The target is a putative aspartyl protease from Bacteroidota.

Target sequence: MKITLVPIQTLNIENDGFHLMTKGLINGIEASFLIDTGASRTVFDQTVIRKFINDQEFEENEKLSTGLGTNSMPSQVAHIDYITLGELTITDYTAIVIDLTHVHQSYQQLNLPDINCVLGGDILKKYKAVINYKTKSMKLYY

Starting antibody Fv, with VH and VL each numbered sequentially: VH: QVQLQESGPGLVKPSETLSLTCTVSGFSVSDYGNHWVRQAPGKGLEWLGVITGSGDTKYNTPFTSRLTISVDTSKNQFSLKLSSVTAADTAVYYCAREGPGFFAHWGQGTLVTVSS VL: EIVLTQSPDFQSVTPKEKVTITCRASQSVKNLLHWYQQKPDQSPKLLIKHASKSLSGIPSRFSGSGSGTDFTLTINSLEAEDAATYYCQQILSRRYTFGQGTKLEIK

The predicted pose of the binder on its target:
Amino acid sequence: MKITLVPIQTLNIENDGFHLMTKGLINGIEASFLIDTGASRTVFDQTVIRKFINDQEFEENEKLSTGLGTNSMPSQVAHIDYITLGELTITDYTAIVIDLTHVHQSYQQLNLPDINCVLGGDILKKYKAVINYKTKSMKLYY
Amino acid sequence: QVQLQESGPGLVKPSETLSLTCTVSGFSVSDYGNHWVRQAPGKGLEWLGVITGSGDTKYNTPFTSRLTISVDTSKNQFSLKLSSVTAADTAVYYCAREGPGFFAHWGQGTLVTVSS
Amino acid sequence: EIVLTQSPDFQSVTPKEKVTITCRASQSVKNLLHWYQQKPDQSPKLLIKHASKSLSGIPSRFSGSGSGTDFTLTINSLEAEDAATYYCQQILSRRYTFGQGTKLEIK
Repeated sequence: MKITLVPIQTLNIENDGFHLMTKGLINGIEASFLIDTGASRTVFDQTVIRKFINDQEFEENEKLSTGLGTNSMPSQVAHIDYITLGELTITDYTAIVIDLTHVHQSYQQLNLPDINCVLGGDILKKYKAVINYKTKSMKLYY
Repeated sequence: QVQLQESGPGLVKPSETLSLTCTVSGFSVSDYGNHWVRQAPGKGLEWLGVITGSGDTKYNTPFTSRLTISVDTSKNQFSLKLSSVTAADTAVYYCAREGPGFFAHWGQGTLVTVSS
Repeated sequence: EIVLTQSPDFQSVTPKEKVTITCRASQSVKNLLHWYQQKPDQSPKLLIKHASKSLSGIPSRFSGSGSGTDFTLTINSLEAEDAATYYCQQILSRRYTFGQGTKLEIK
């Protein structure tokens, strides 16, 4: 079993709130990932996904629209050829695409970095993520 | 519209530093992996390294002690420096763009000869 | 370190023939394997991405197959213009390894 360490950054959110961010590659293009252990699935923002996908292959996903919280939201799926986090490469990933405009607006009002993707439980659990707040790193096993 | 162009000296003396620049247009060096690849005369392609717009680098293992790749986002350029060159470093040097997921865009290549 | 070994190193071919070039990886590279064509004094040209996916502008006679460790580039009904050197490339773990190349010449 191989191990990779990725740096994480703590983003200060209003008063006592914090978000965790890390950097990686989506199809070889640099991307920012919000680490969200409360999300069951990894999701991509519809407004920025085109940066990573040349042919814009999206499909509707009705099951995920009904399972993602209190509101029904349209969602799409997109094919990602690979995602790179440190030395880990995830291939043939089916990404859930939703509209995260509100998140972007909130981050901009707080002068926080742009977020391209919310890294959720499907990836975090599969690669046995260990988040270390002291060392500001995330360990992934693959 | 996407273009990459290598530039720099075509002749370098042994033990000196080989220095090349790739000027890009039609995209921003900030958005992609920016690569250097070389090819010695009559030989195969050899990947040297990559830099992202944020300055994150990865070098091919044989070159880690001699190779520096840098990026200048304001000029939309990235550069290569290879120190302590020998005749074995004589090659055509290419710059290339990674993304989405492959090297679809290459420069023309520039021949650098290492000779006294 | 992942090593890509192509076979054959060189092949003399007749137009209209079916030509097969193989690439073997020393460990699995999943589908992260690309094929390039390089003609003399030219930059490499991407032919096939992700083992088997075709690109716009590439003749349909070129196809790729395989996954894991064993990959094949096939040229159905060779054209004279296909005389070139062909390279496989893998990109796993941000290590961008090329095979040693396969040179095709016309008889």

All structures and binding effects described here are computed, and none has been measured.

The VL L32→V mutant's predicted affinity for the target is lower than that of the starting design. The leucine, in CDR-L1, rests against target Y82, T89 and T91. The mutant cannot be placed reliably on the target, but valine is probably too short to cover the same patch.

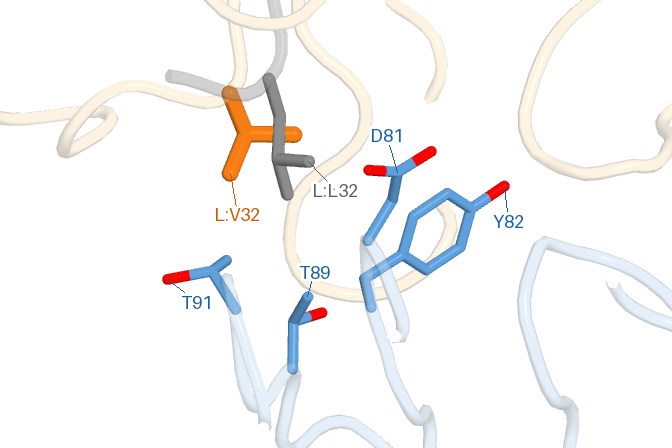
VL L32→V near target D81, Y82, T89 and T91, with the old side chain gray, the new one orange and target residues blue. Dashes in these pictures mark polar contacts in a single prediction; some don't hold up in repeat predictions, and the text doesn't count them.

With VL L92→V/R94→L, predicted affinity falls sharply. In CDR-L3, L92 lies against target T89, and R94 against target L25 and T84. Both replacements are shorter and may lose that reach, though the mutant's binding geometry is uncertain and neither can be blamed alone.

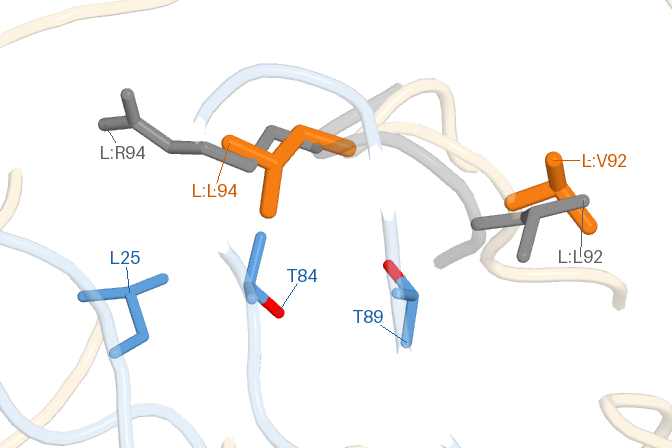
VL L92→V/R94→L with target L25, T84 and T89.

When VL K53→G/I91→L is introduced, modelled binding is greatly weakened. VL K53 originally hydrogen-bonds to target H79 and forms a salt bridge with target D81, while VL I91 contacts target Y82. Glycine removes the charge and leucine moves a branch point. Either could matter, and there is no trustworthy structure to consult.

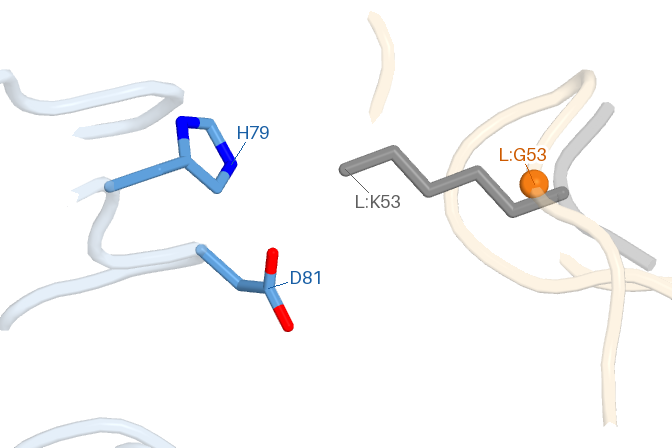
VL K53→G with target H79 and D81.

As a result of VH F102→D, predicted affinity increases. Neither side chain at this CDR-H3 position keeps contact with the target. Elsewhere, the VL L92 backbone gains a hydrogen bond to target T89, while the links from VH D31, VH G33 and VL S93 to target K51, G28 and E87, respectively, disappear. These changes do not readily explain the gain. The mutant becomes the working design.

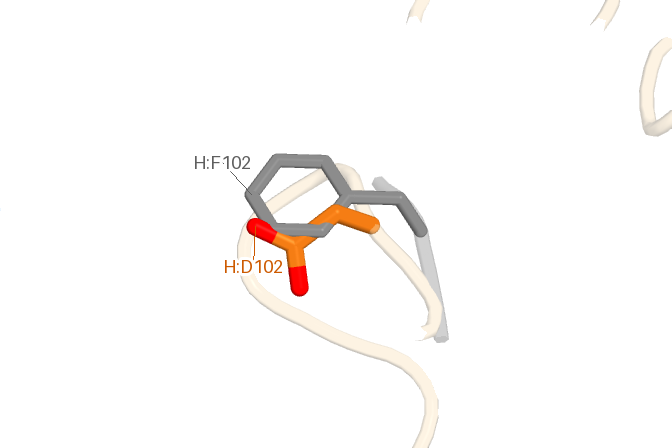
VH F102→D, with no target residue near enough to show.

VL L92→Y improves predicted binding. Tyrosine keeps the backbone hydrogen bond and packing at target T89 and also reaches target T91. Its broad ring plausibly covers the two threonines better, outweighing a lost hydrogen bond from VL K30 to the target T89 backbone. The substitution is kept.

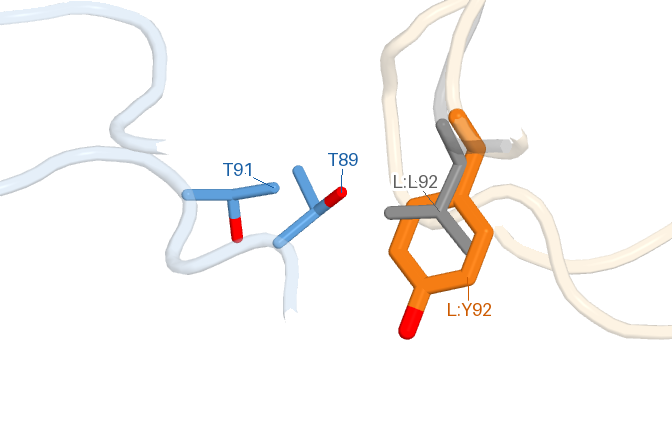
VL L92→Y with target T89 and T91.

The VH G33→A mutant's computed affinity is about the same as the working design's. Glycine only grazes target G28, whereas alanine makes a backbone-to-backbone hydrogen bond with it, and the VH S54 backbone gains a bond to target E30. Added hydrogen bonds need not pay, perhaps because they replace bonds to water. The working design is unchanged.

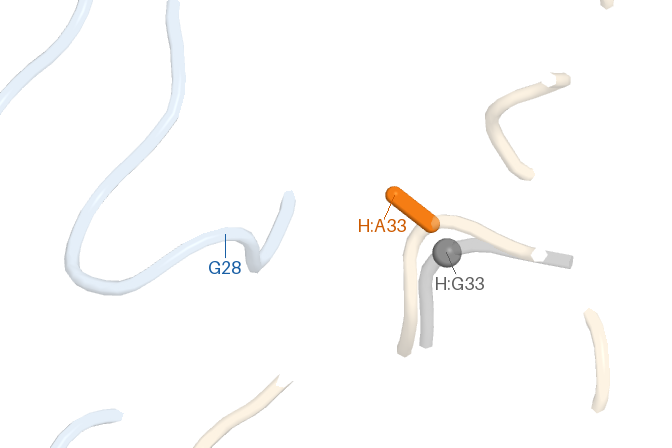
VH G33→A beside target G28.

With VH G53→D/VL H50→Y, expected affinity drops steeply. VH G53 has no lasting target contact, and VL H50 sits against target D81. No dependable structure emerges for the mutant. Aspartate might be repelled by target E30, which lies beside CDR-H2, or tyrosine might be too bulky for the histidine's place.

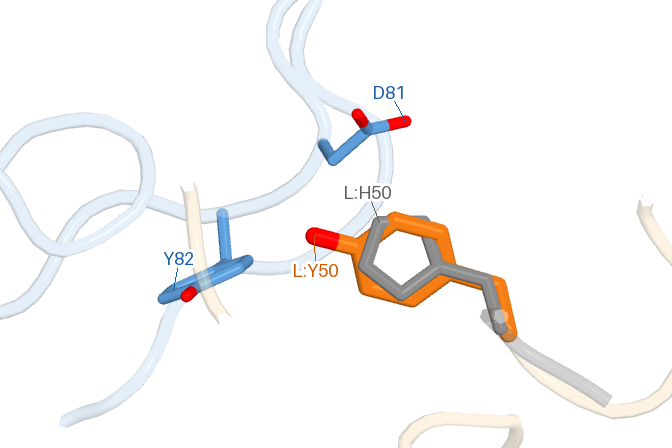
VL H50→Y, overlaid on the working design's pose, with target D81 and Y82.

When VH T52→N/E98→V enters the working design, predicted binding is much weaker. VH T52 touches and hydrogen-bonds to target E30, while VH E98 lies against target G28 and hydrogen-bonds to target Y82. Valine's side chain cannot make that bond, a possible cause, but the substitutions come together and the mutant's placement is unresolved.

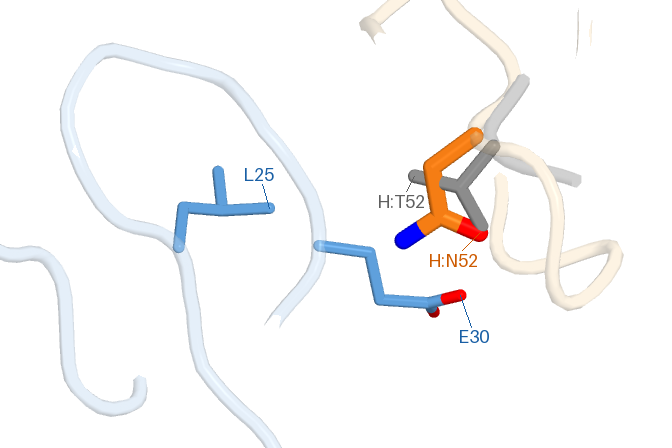
VH T52→N, overlaid on the working design's pose, with target L25 and E30.

As a result of VH G33→A/VL N31→K, modelled affinity increases. Alanine again bonds to the target G28 backbone, while lysine gives up the asparagine's hydrogen bond to target D92 and finds no stable partner. Target E30 trades its contacts with VH T52 for bonds to the backbones of VH D31 and G53, and no longer sits close to the like charge of VH D56. Since alanine alone changes little, the gain appears to need the lysine, perhaps acting indirectly or together with alanine. Both are carried forward.

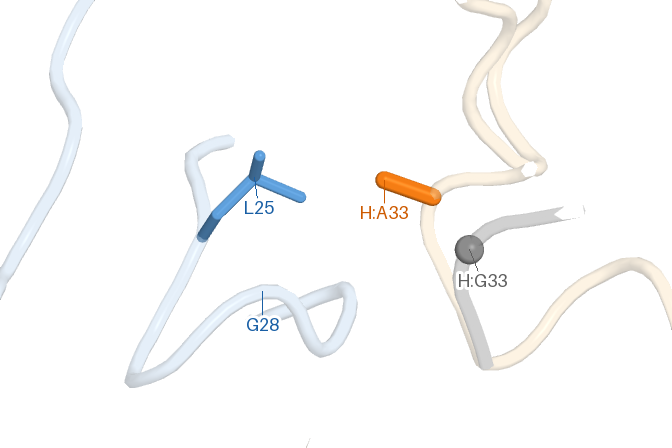
VH G33→A with target L25 and G28.

VL Y92→H weakens predicted binding. Histidine retains the backbone hydrogen bond to target T89 but loses the packing against target T89 and T91. This supports the idea that side-chain coverage of the threonines is what makes tyrosine useful.

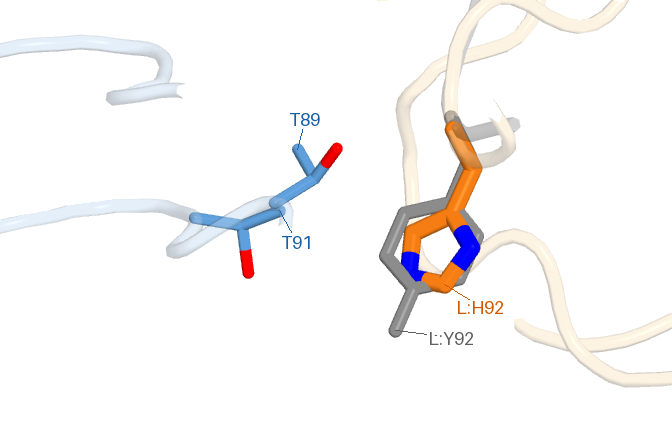
VL Y92→H with target T89 and T91.

The VH A33→Q mutant's predicted affinity roughly matches the working design's. Glutamine exchanges the backbone bond to target G28 for packing against target L25. Target E30 swaps its bonds to VH D31 and G53 for one to VH T52, and is again near VH D56. Gains and losses seem to cancel, and alanine stays.

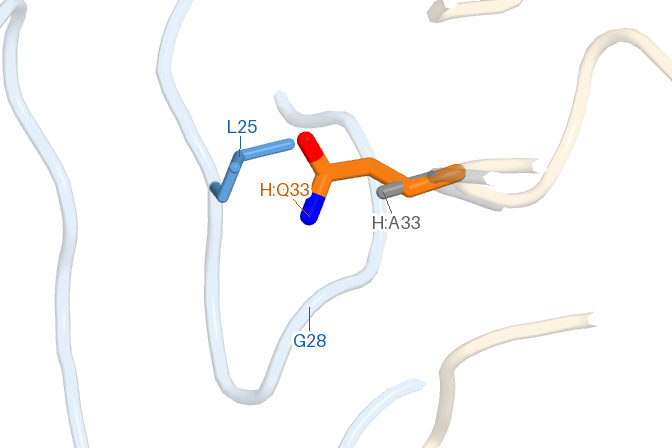
VH A33→Q with target L25 and G28.

With VH A33→N/VL K49→N, computed affinity falls a long way. VH N33 reaches the target G28 backbone through its side chain instead of its backbone, and VH D31 and G53 lose their bonds to target E30. The framework residue VL K49 lightly brushes target N54 and E57, which its replacement does not. Either the lost bonds or the missing positive charge near that glutamate could be responsible.

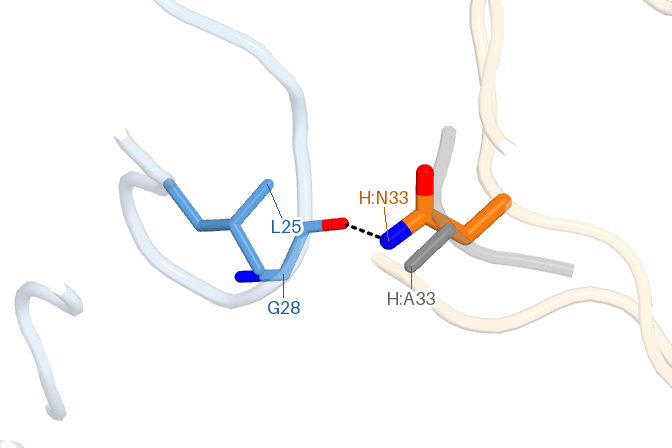
VH A33→N with target L25 and G28.

When VL L32→D is introduced, predicted binding is severely weakened. Aspartate touches and hydrogen-bonds to target T91 but loses leucine's contact with target Y82, and VL Y92 stops packing against target T89 and T91. A regained bond from VL K53 to target H79 does not compensate. Together with the valine result, this suggests a need for both nonpolar character and reach.

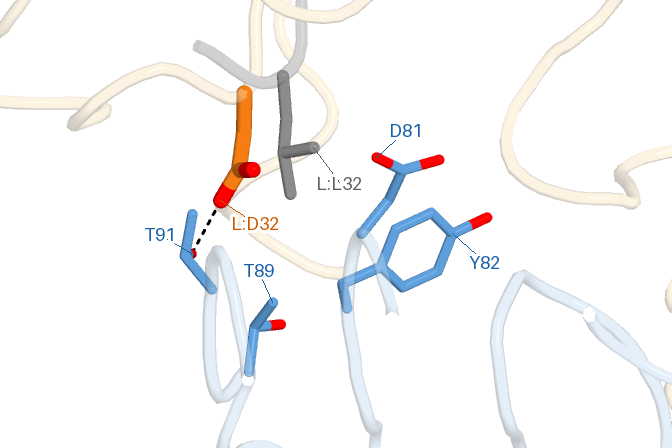
VL L32→D with target D81, Y82, T89 and T91.

As a result of VH T52→K/P100→H, expected affinity decreases greatly. Lysine contacts target L25 just as threonine does. Proline only skims target N27, I29, K51 and F52, whereas histidine makes a backbone bond with target N27 and leans on target I29. VH S54 loses its bond to target E30, but the contacts hardly explain so large a drop. Losing proline's rigidity may contribute.

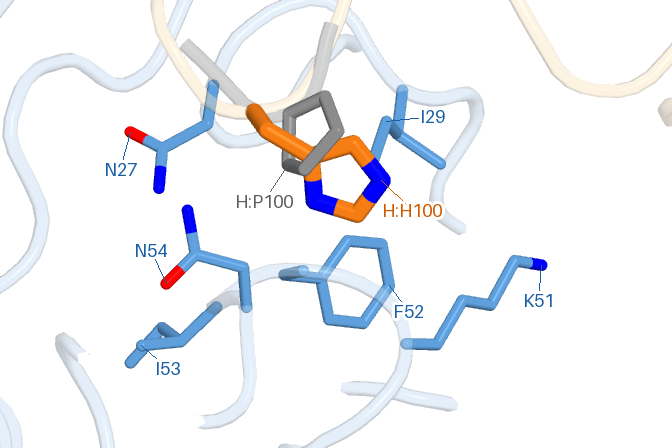
VH P100→H with target N27, I29, K51, F52, I53 and N54.

VH G53→S/G101→S has essentially no effect on predicted binding. Both serines keep the glycines' backbone bonds. VH S53 adds a hydrogen bond to target E30, and VH S101 adds one to target D81 while nestling against it and target N27. VL K53 gains a salt bridge to target E57, and target E30 gains contact with VH T52 but loses its bond to VH S54. The cost of stripping water from polar groups may offset the gains. The glycines remain.

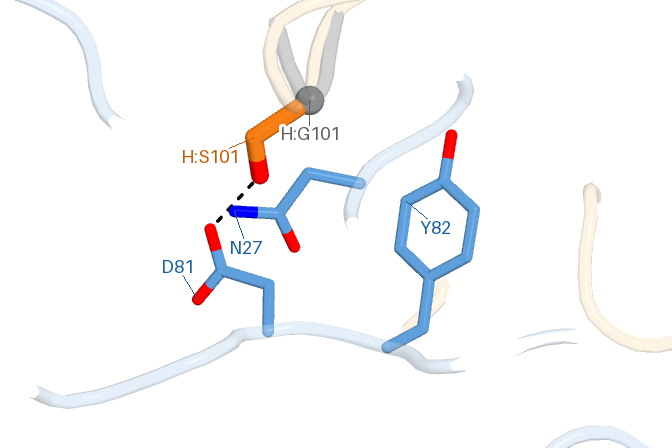
VH G101→S with target N27, D81 and Y82.

The VH Y32→H/VL Y96→L mutant's modelled affinity is higher than the working design's. Histidine rests on target I29 as tyrosine does, and neither residue at VL 96 steadily touches the target. VH P100 gains packing against target I53, so the smaller side chains may let CDR-H3 settle closer, though their separate effects are unknown. Both are kept.

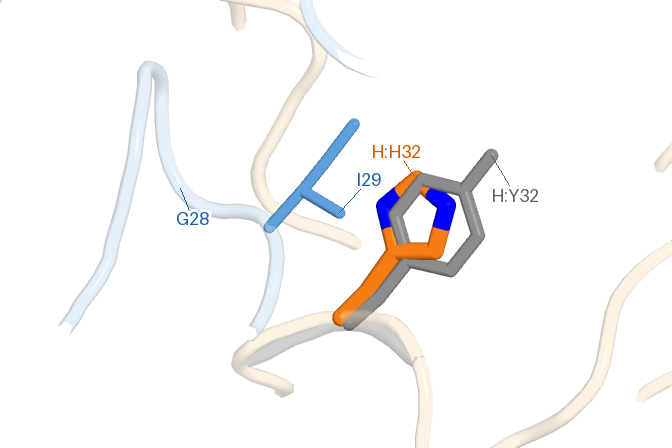
VH Y32→H with target G28 and I29.

The best design overall carries VH Y32→H/G33→A/F102→D and VL N31→K/L92→Y/Y96→L, and is predicted to bind far better than the start, with a confidently modelled interface.

Its sequence: VH: QVQLQESGPGLVKPSETLSLTCTVSGFSVSDHANHWVRQAPGKGLEWLGVITGSGDTKYNTPFTSRLTISVDTSKNQFSLKLSSVTAADTAVYYCAREGPGDFAHWGQGTLVTVSS VL: EIVLTQSPDFQSVTPKEKVTITCRASQSVKKLLHWYQQKPDQSPKLLIKHASKSLSGIPSRFSGSGSGTDFTLTINSLEAEDAATYYCQQIYSRRLTFGQGTKLEIK

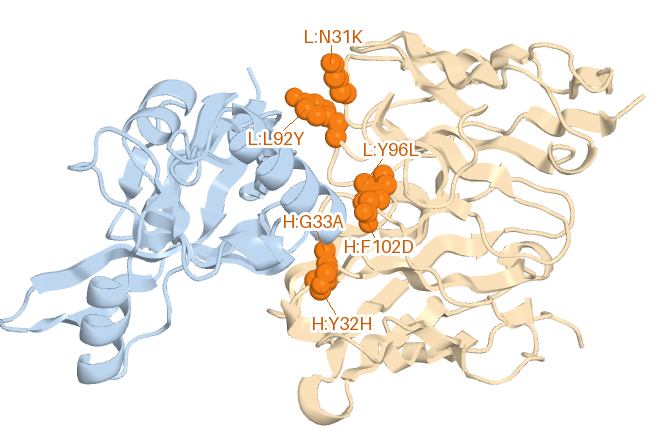
The whole complex, with the target pale blue, the binder pale orange and side chains that differ from the start as orange spheres.

The predictions favor a binder that covers target Y82, T89 and T91 with sizeable nonpolar or aromatic side chains: leucine at VL 32 and tyrosine at VL 92, alongside VL I91 and H50. Around this patch, the favored design meets acids with positive charges, pairing VL K49 with target E57, VL K53 with target D81, and VH K58 and VL R95 with target E87.

Along target N27 to E30, it relies largely on backbone hydrogen bonds from VH D31, A33, G53 and G101. VH T52 and E98 add side-chain bonds to target E30 and Y82, respectively, and VH H32 and P100 cover target I29. Aspartate is preferred to phenylalanine at VH 102, despite making no steady contact.

The predictions argue against shortening or charging VL 32 and against histidine at VL 92, and extra serine hydrogen bonds bring no clear benefit. Replacing VL K49, H50, K53, I91 or R94, or VH T52, E98 or P100, also looks risky, although that evidence comes only from paired substitutions.